# Nanobody mutations against a Marivivens BON domain-containing protein

The target is a BON domain-containing protein from Marivivens, possibly a single domain of it: MAQRAWKMMRDGDALVYGRRFPARFDVSAQSSFPMLRRGRLAMQIRQDLWRELQSLRGFSPAIEVRTMDGGVIVRAGGSVDGRFPKSSTADRIQQLLDDPKKRVRWINNARLTEQTET

The starting binder is a nanobody (VHH): QVQLQESGGGLVQAGGSLRLSCAASGHTDALAYMGWFRQAPGKEREFVGAIIWFLRSTSYADSVKDRFTISRDNAKNTVYLEMNNLKPEDTAVYYCAATWSYRPLRPSASSYVYWGQGTQVTVSS

Computed backbone of the complex, before any changes:
């Protein structure tokens, strides 16, 4: 149980999901989303980010979800120990965030619940 | 997966105003940007302005700044282009476009995946 735990930390208007704190973004990409359950959204994106970058040694994923008027901005990425191809890694993260099938799934799994509809 | 339909084009006198609408349907929750482009006869398609779909942050081409405004109605999945102080040079087919790709401040048409069919705006003197 403890080895599967991830931490959610608040930083002003942002929610940060990761294992290393304070979170460091040696590499990242951004995207926008509707207003969603921020923790659920972060967990969904982190799973796919980890799979995308599982060959990147020393990578510790982090997801930041910042509340804005009308929706959220997500920063996905994390820290990397040592040298790595920063530009191509950032492109891979951006392509992940841009994948329309993944975006639909993440949104559906993080949609606000019934108590927010009333 | 997203369909876009423009409306509100027409003929208007110079100095007048016109409001275009772009209705989006389908998987609209996945969109990141909505933009407006225009194309005059014999010219290449030109960026007019864009909005980050859920955040109301907007950007505009210099030629239309302070005259055109982009807004969004969240309840209707509709984006508007309010055009004021229209000039004959604004005569064009206006297209709305959308993308799920978040590559900030990319006014290039190649960044957009979904396109409407266009609506004609004619500004007479």

The site spans the target's strands at Gln30–Phe33 and around Met68–Ile73, their adjoining loops, and a helical surface from Gln94 to Ile107, with Arg111 just beyond. The binder's CDR1 meets the helical surface, CDR2 lies on the strands, and CDR3 reaches both. Numbering is sequential along each chain and follows no antibody scheme. All structures and outcomes here come from computation, and none from experiment.

## A30I and F54Y

The starting design is the first incumbent. Its Ala30 makes a backbone hydrogen bond to target Arg103, and its Phe54 rests against target Phe33 and Pro34. With isoleucine and tyrosine in their places, the variant is expected to be a weaker binder and is dropped. It cannot be placed reliably on the target, so contacts do not explain the loss.

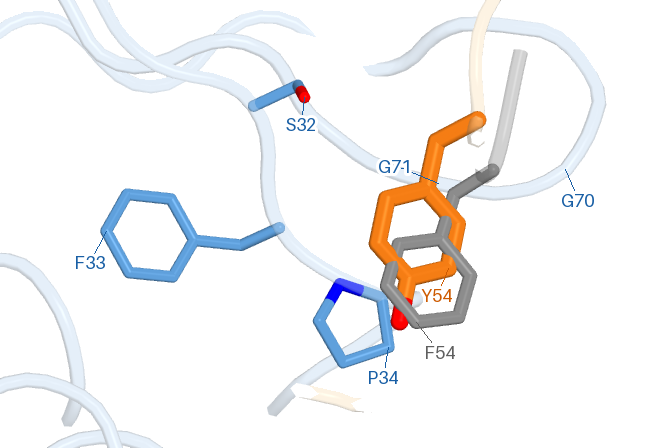
F54Y is shown near target Phe33 and Pro34, with the old side chain gray, the new one orange and target residues blue. Here and below, any dashes link polar atoms that lie close in one sampled model; a bond that most other predictions lack is treated as absent in the text.

## F54Y and L55F

Tyrosine at 54 now comes with a larger replacement for binder Leu55, which touches target Met68, Gly71 and Ile73. A weaker binder is expected, and the incumbent stays. No dependable complex emerges to show whether either ring is responsible.

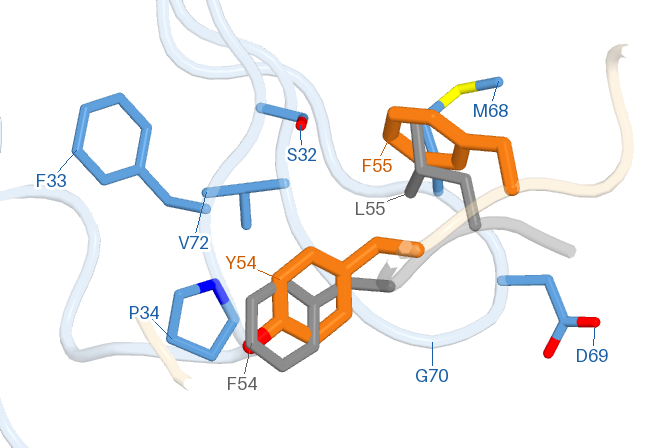
L55F and F54Y appear with target Phe33, Pro34, Met68 and Val72.

## A30L and Y102K

Leucine replaces binder Ala30, beside target Arg103, and lysine replaces binder Tyr102. The tyrosine lies along target Gln30, Ser31 and Ser32 and makes backbone hydrogen bonds to Gln94 and Asp98. This variant is expected to be a much weaker binder and is discarded. Its placement is uncertain, but a flexible, charged lysine is plausibly a poor substitute for a flat ring against a strand.

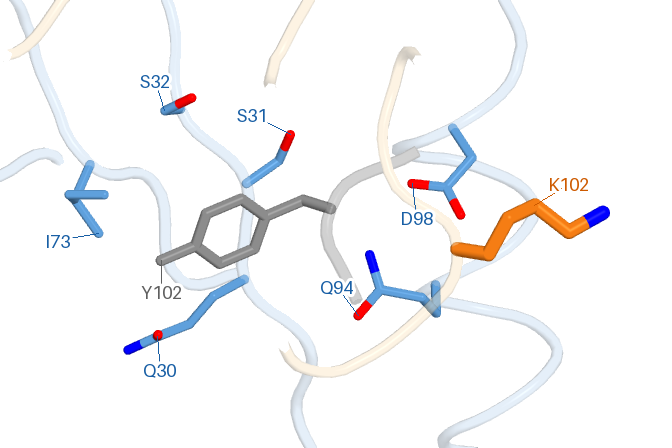
Y102K, laid onto the earlier design's pose, is shown with target Gln30, Ser31, Ser32 and Asp98.

## Y102L and R103K

Binder Tyr102 trades its strand-facing ring for leucine, while binder Arg103, which forms a salt bridge with target Asp98, becomes lysine. The incumbent holds, as much weaker binding is predicted. Without a trustworthy structure, either the lost ring or the lost reach of arginine could be the cause.

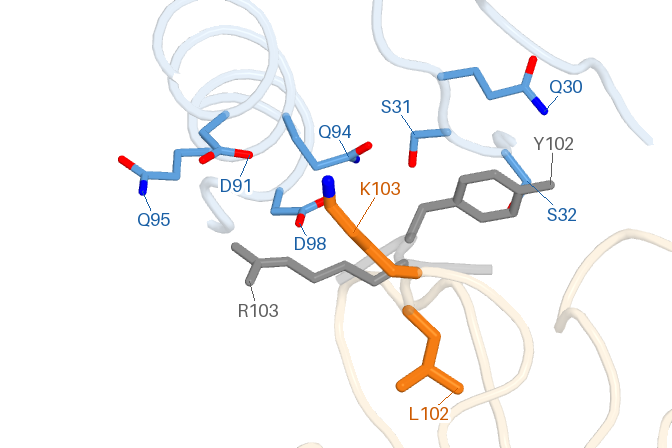
Y102L and R103K are drawn among target Gln30, Ser32, Gln94 and Asp98.

## L31M and S101G

Binder Leu31 only grazes target Arg103, whereas binder Ser101 hydrogen-bonds to target Asp98. Changing them to methionine and glycine is expected to give a far weaker binder, and neither mutation is kept. The binding geometry is unresolved. Glycine removes a hydroxyl and may loosen CDR3, although methionine could also contribute.

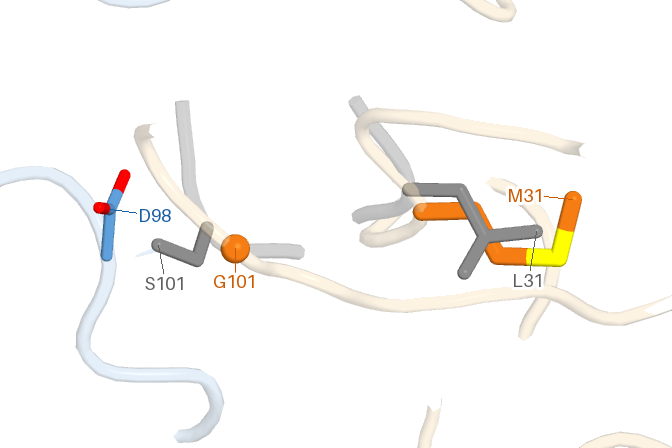
S101G and L31M are shown with target Asp98.

## F54T and W100Y

Both side chains shrink: binder Phe54, against target Phe33 and Pro34, and binder Trp100, which touches target Asp98 and Pro100 and hydrogen-bonds to the Asp98 backbone. The variant is expected to be a stronger binder and becomes the incumbent.

Thr54 keeps the old contacts and adds a hydrogen bond to the backbone of target Phe33, while Tyr100 retains only target Pro100. The new bond or an easier fit for the smaller ring may account for the gain.

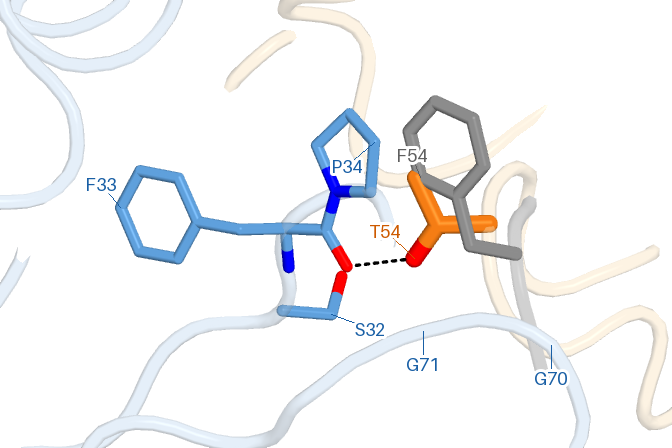
F54T is seen beside target Ser32, Phe33 and Pro34.

## A30S and A32I

Serine replaces binder Ala30, with its backbone bond to target Arg103, and isoleucine replaces binder Ala32, which just brushes target Ser32 and Arg103. The prediction is a much weaker binder, so both alanines stay. No clear binding mode is found. A branched hydrocarbon at 32 might crowd its polar surroundings, but its effect is not isolated.

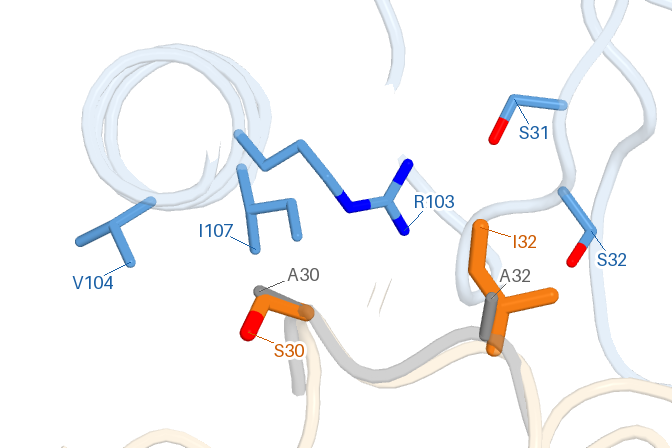
A30S and A32I appear near target Ser31, Ser32, Arg103 and Val104.

## T54F and Y102V

Binder Thr54, bonded to the backbone of target Phe33, reverts to phenylalanine. Valine replaces binder Tyr102, which now touches target Ile73 as well as Gln30–Ser32. Expected to be a far weaker binder, the variant is set aside. Its structure is too uncertain to interpret, though the result again suggests that position 102 needs a ring.

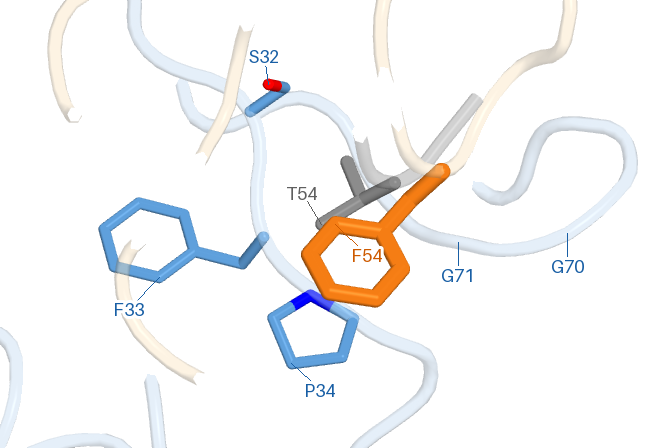
T54F is shown against target Phe33 and Pro34.

## A30I and Y102F

Binder Ala30, next to target Arg103, grows to isoleucine, and binder Tyr102, on the target's Gln30–Ser32 strand and Ile73, loses its hydroxyl. This pair is expected to make a stronger binder, and both mutations carry forward.

Ile30 keeps the backbone bond and adds packing against target Arg103 and Val104. Phe102 holds the strand and the bond to target Asp98, though not Ile73 or Gln94, and binder Tyr100 gains contact with Asp98. Added nonpolar contact with the ring preserved is a likely reason. Since A30I lost alongside F54Y, any benefit seems to depend on context.

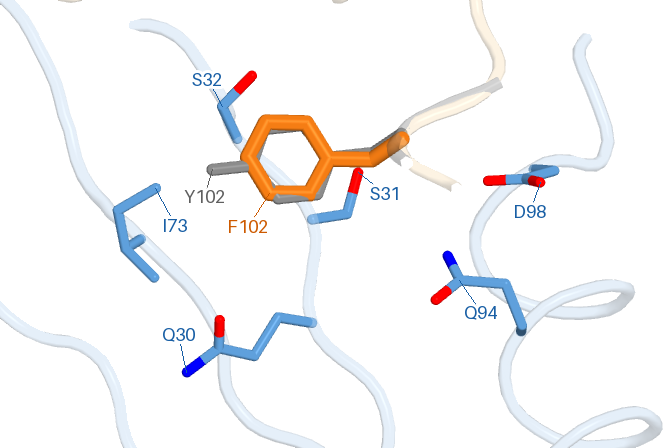
Y102F is drawn with target Gln30, Ser31, Ser32, Ile73, Gln94 and Asp98.

## I30S and T54L

Serine takes the place of binder Ile30, against target Arg103 and Val104, and leucine that of binder Thr54, against target Phe33 and Pro34. A much weaker binder is expected, leaving the incumbent unchanged. No reliable arrangement is available, but serine probably cannot supply isoleucine's nonpolar contact, and leucine may add its own cost.

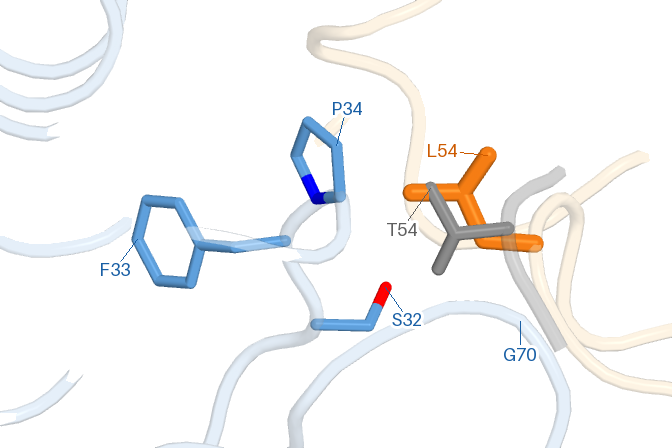
T54L appears beside target Ser32, Phe33 and Pro34.

## T54G and Y100P

Binder Thr54, touching target Phe33 and Pro34, becomes glycine, and binder Tyr100, touching target Asp98 and Pro100, becomes proline. The result is expected to be a weaker binder and is not retained.

Gly54 only skims target Asp69–Gly71, and the new proline makes merely glancing contacts, including target Asp98 and Pro100. Reduced packing at one or both positions probably explains the decline.

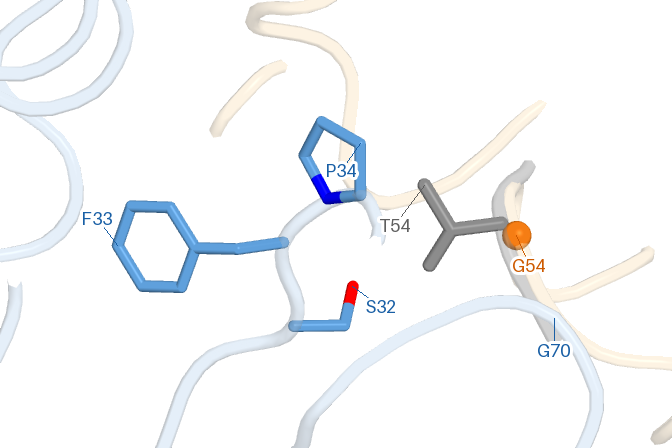
T54G is shown with target Phe33, Pro34 and Gly70.

## T54Y and L55F

Aromatic rings replace binder Thr54, on target Phe33 and Pro34, and binder Leu55, on target Met68, Gly71 and Ile73. The variant takes over as incumbent because it is expected to be a stronger binder.

Tyr54 keeps the same partners, while Phe55 extends leucine's footprint to target Ser32, Asp69 and Val72. Binder Asp29 loses a contact with target Pro34. Fuller coverage of the strands may drive the gain. The same rings fared worse in the starting design, which suggests that they depend on some combination of binder Ile30, Tyr100 and Phe102.

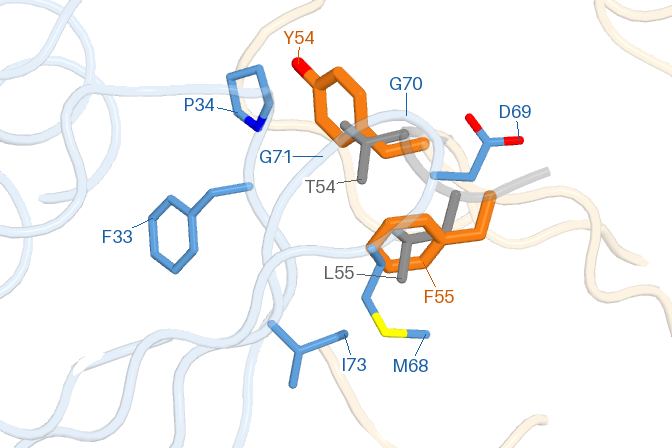
L55F and T54Y are seen among target Phe33, Pro34, Met68, Asp69 and Ile73.

## D29V and Y54F

Valine replaces binder Asp29, which touches target Ile107 and forms a salt bridge with Arg111. Binder Tyr54, against target Phe33 and Pro34, becomes phenylalanine. Predicted binding is far weaker, and both mutations are dropped. The complex is poorly defined. Valine cannot form the salt bridge, making it the likelier cause, but the missing hydroxyl may matter too.

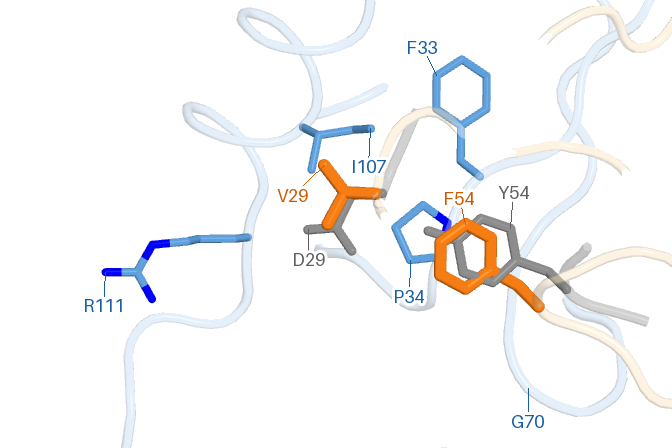
Y54F and D29V are drawn with target Phe33, Pro34, Ile107 and Arg111.

## A32N and S111D

Binder Ala32, in faint contact with target Ser32, becomes asparagine, and binder Ser111, which has no consistent target partner, becomes aspartate. This variant is expected to be a stronger binder and is the new incumbent.

Asn32 hydrogen-bonds to target Ser31 and Ser32, including the latter's backbone, while Asp111 stays out of the interface. Binder Arg56 regains a salt bridge with target Asp69 that the starting design had. Binder Phe55 and Phe102 lose contact with target Asp69 and Ser32, respectively, and binder Ser101 loses its bond to Asp98. An amide likely suits these serines better than the isoleucine tried earlier, though an indirect effect of Asp111 remains possible.

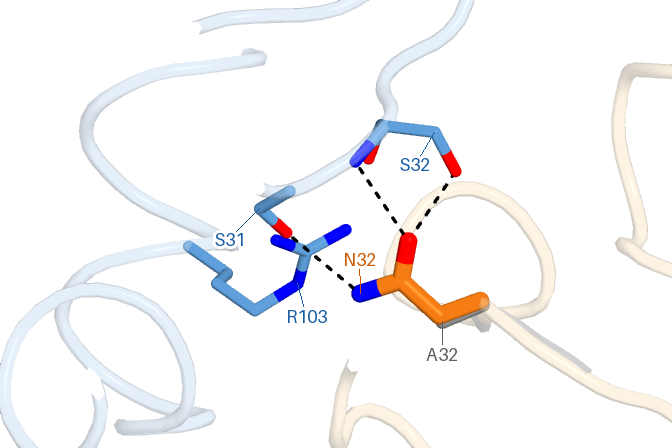
A32N is shown near target Ser31, Ser32 and Arg103.

## I52R and Y100P

Arginine replaces binder Ile52, which scarcely reaches target Ser32, and proline replaces binder Tyr100, against target Asp98 and Pro100. The variant is expected to bind about as well as the incumbent, which stays.

Arg52 only brushes target Ile73, and this time proline preserves tyrosine's contacts. Binder His27 gains contact with target Val104, while binder Arg103 loses its salt bridge to target Asp98. These shifts may offset one another.

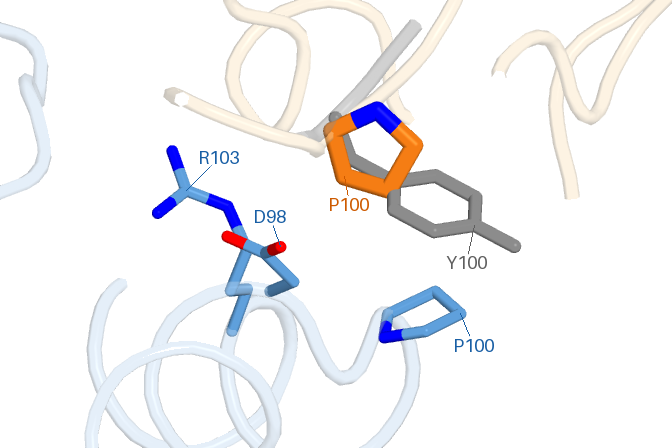
Y100P appears with target Asp98, Pro100 and Arg103.

## The design with A30I, A32N, F54Y, L55F, W100Y, Y102F and S111D

The best design overall is: QVQLQESGGGLVQAGGSLRLSCAASGHTDILNYMGWFRQAPGKEREFVGAIIWYFRSTSYADSVKDRFTISRDNAKNTVYLEMNNLKPEDTAVYYCAATYSFRPLRPSASDYVYWGQGTQVTVSS

It is expected to be a much stronger binder than the starting nanobody, and its interface is modelled with confidence.

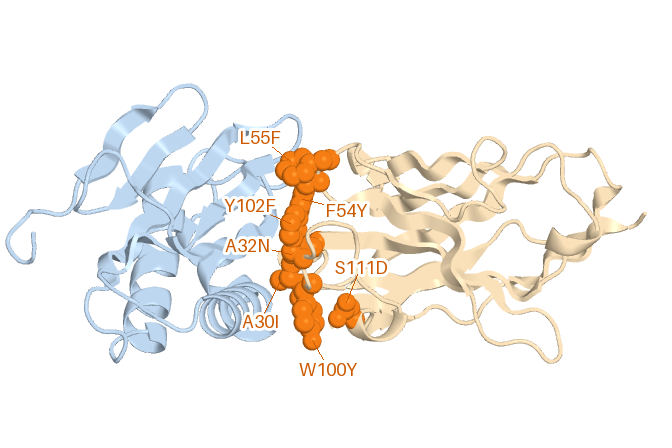
The whole final complex shows the target in pale blue, the binder in pale orange and side chains that differ from the start as orange spheres.

## What this target wants from a binder

Along the target's Gln30–Ser32 strand, the predictions favor an aromatic ring at binder position 102 and a hydrogen-bonding amide at 32. In the best design, Phe102 also makes backbone bonds to target Gln94 and Asp98. In CDR2, they favor Tyr54 against target Phe33 and Pro34, and Phe55 across target Ser32, Met68, Gly71 and Ile73, although this pair helps only after changes in the other loops.

On the helical surface, they favor a nonpolar Ile30 against target Arg103 and Val104. Binder position 100 should cover target Asp98 and Pro100, as tyrosine does and proline does inconsistently. Complementary charges complete the interface: binder Asp29 with target Arg111, binder Arg56 with target Asp69, and binder Arg103 with target Asp98.

The predictions disfavor binders with lysine, leucine or valine at 102, serine at 30, isoleucine at 32, glycine at 54 or 101, or valine at 29. Every mutation came paired with another, so these preferences are inferences, and keeping the ring at 102 is the best supported.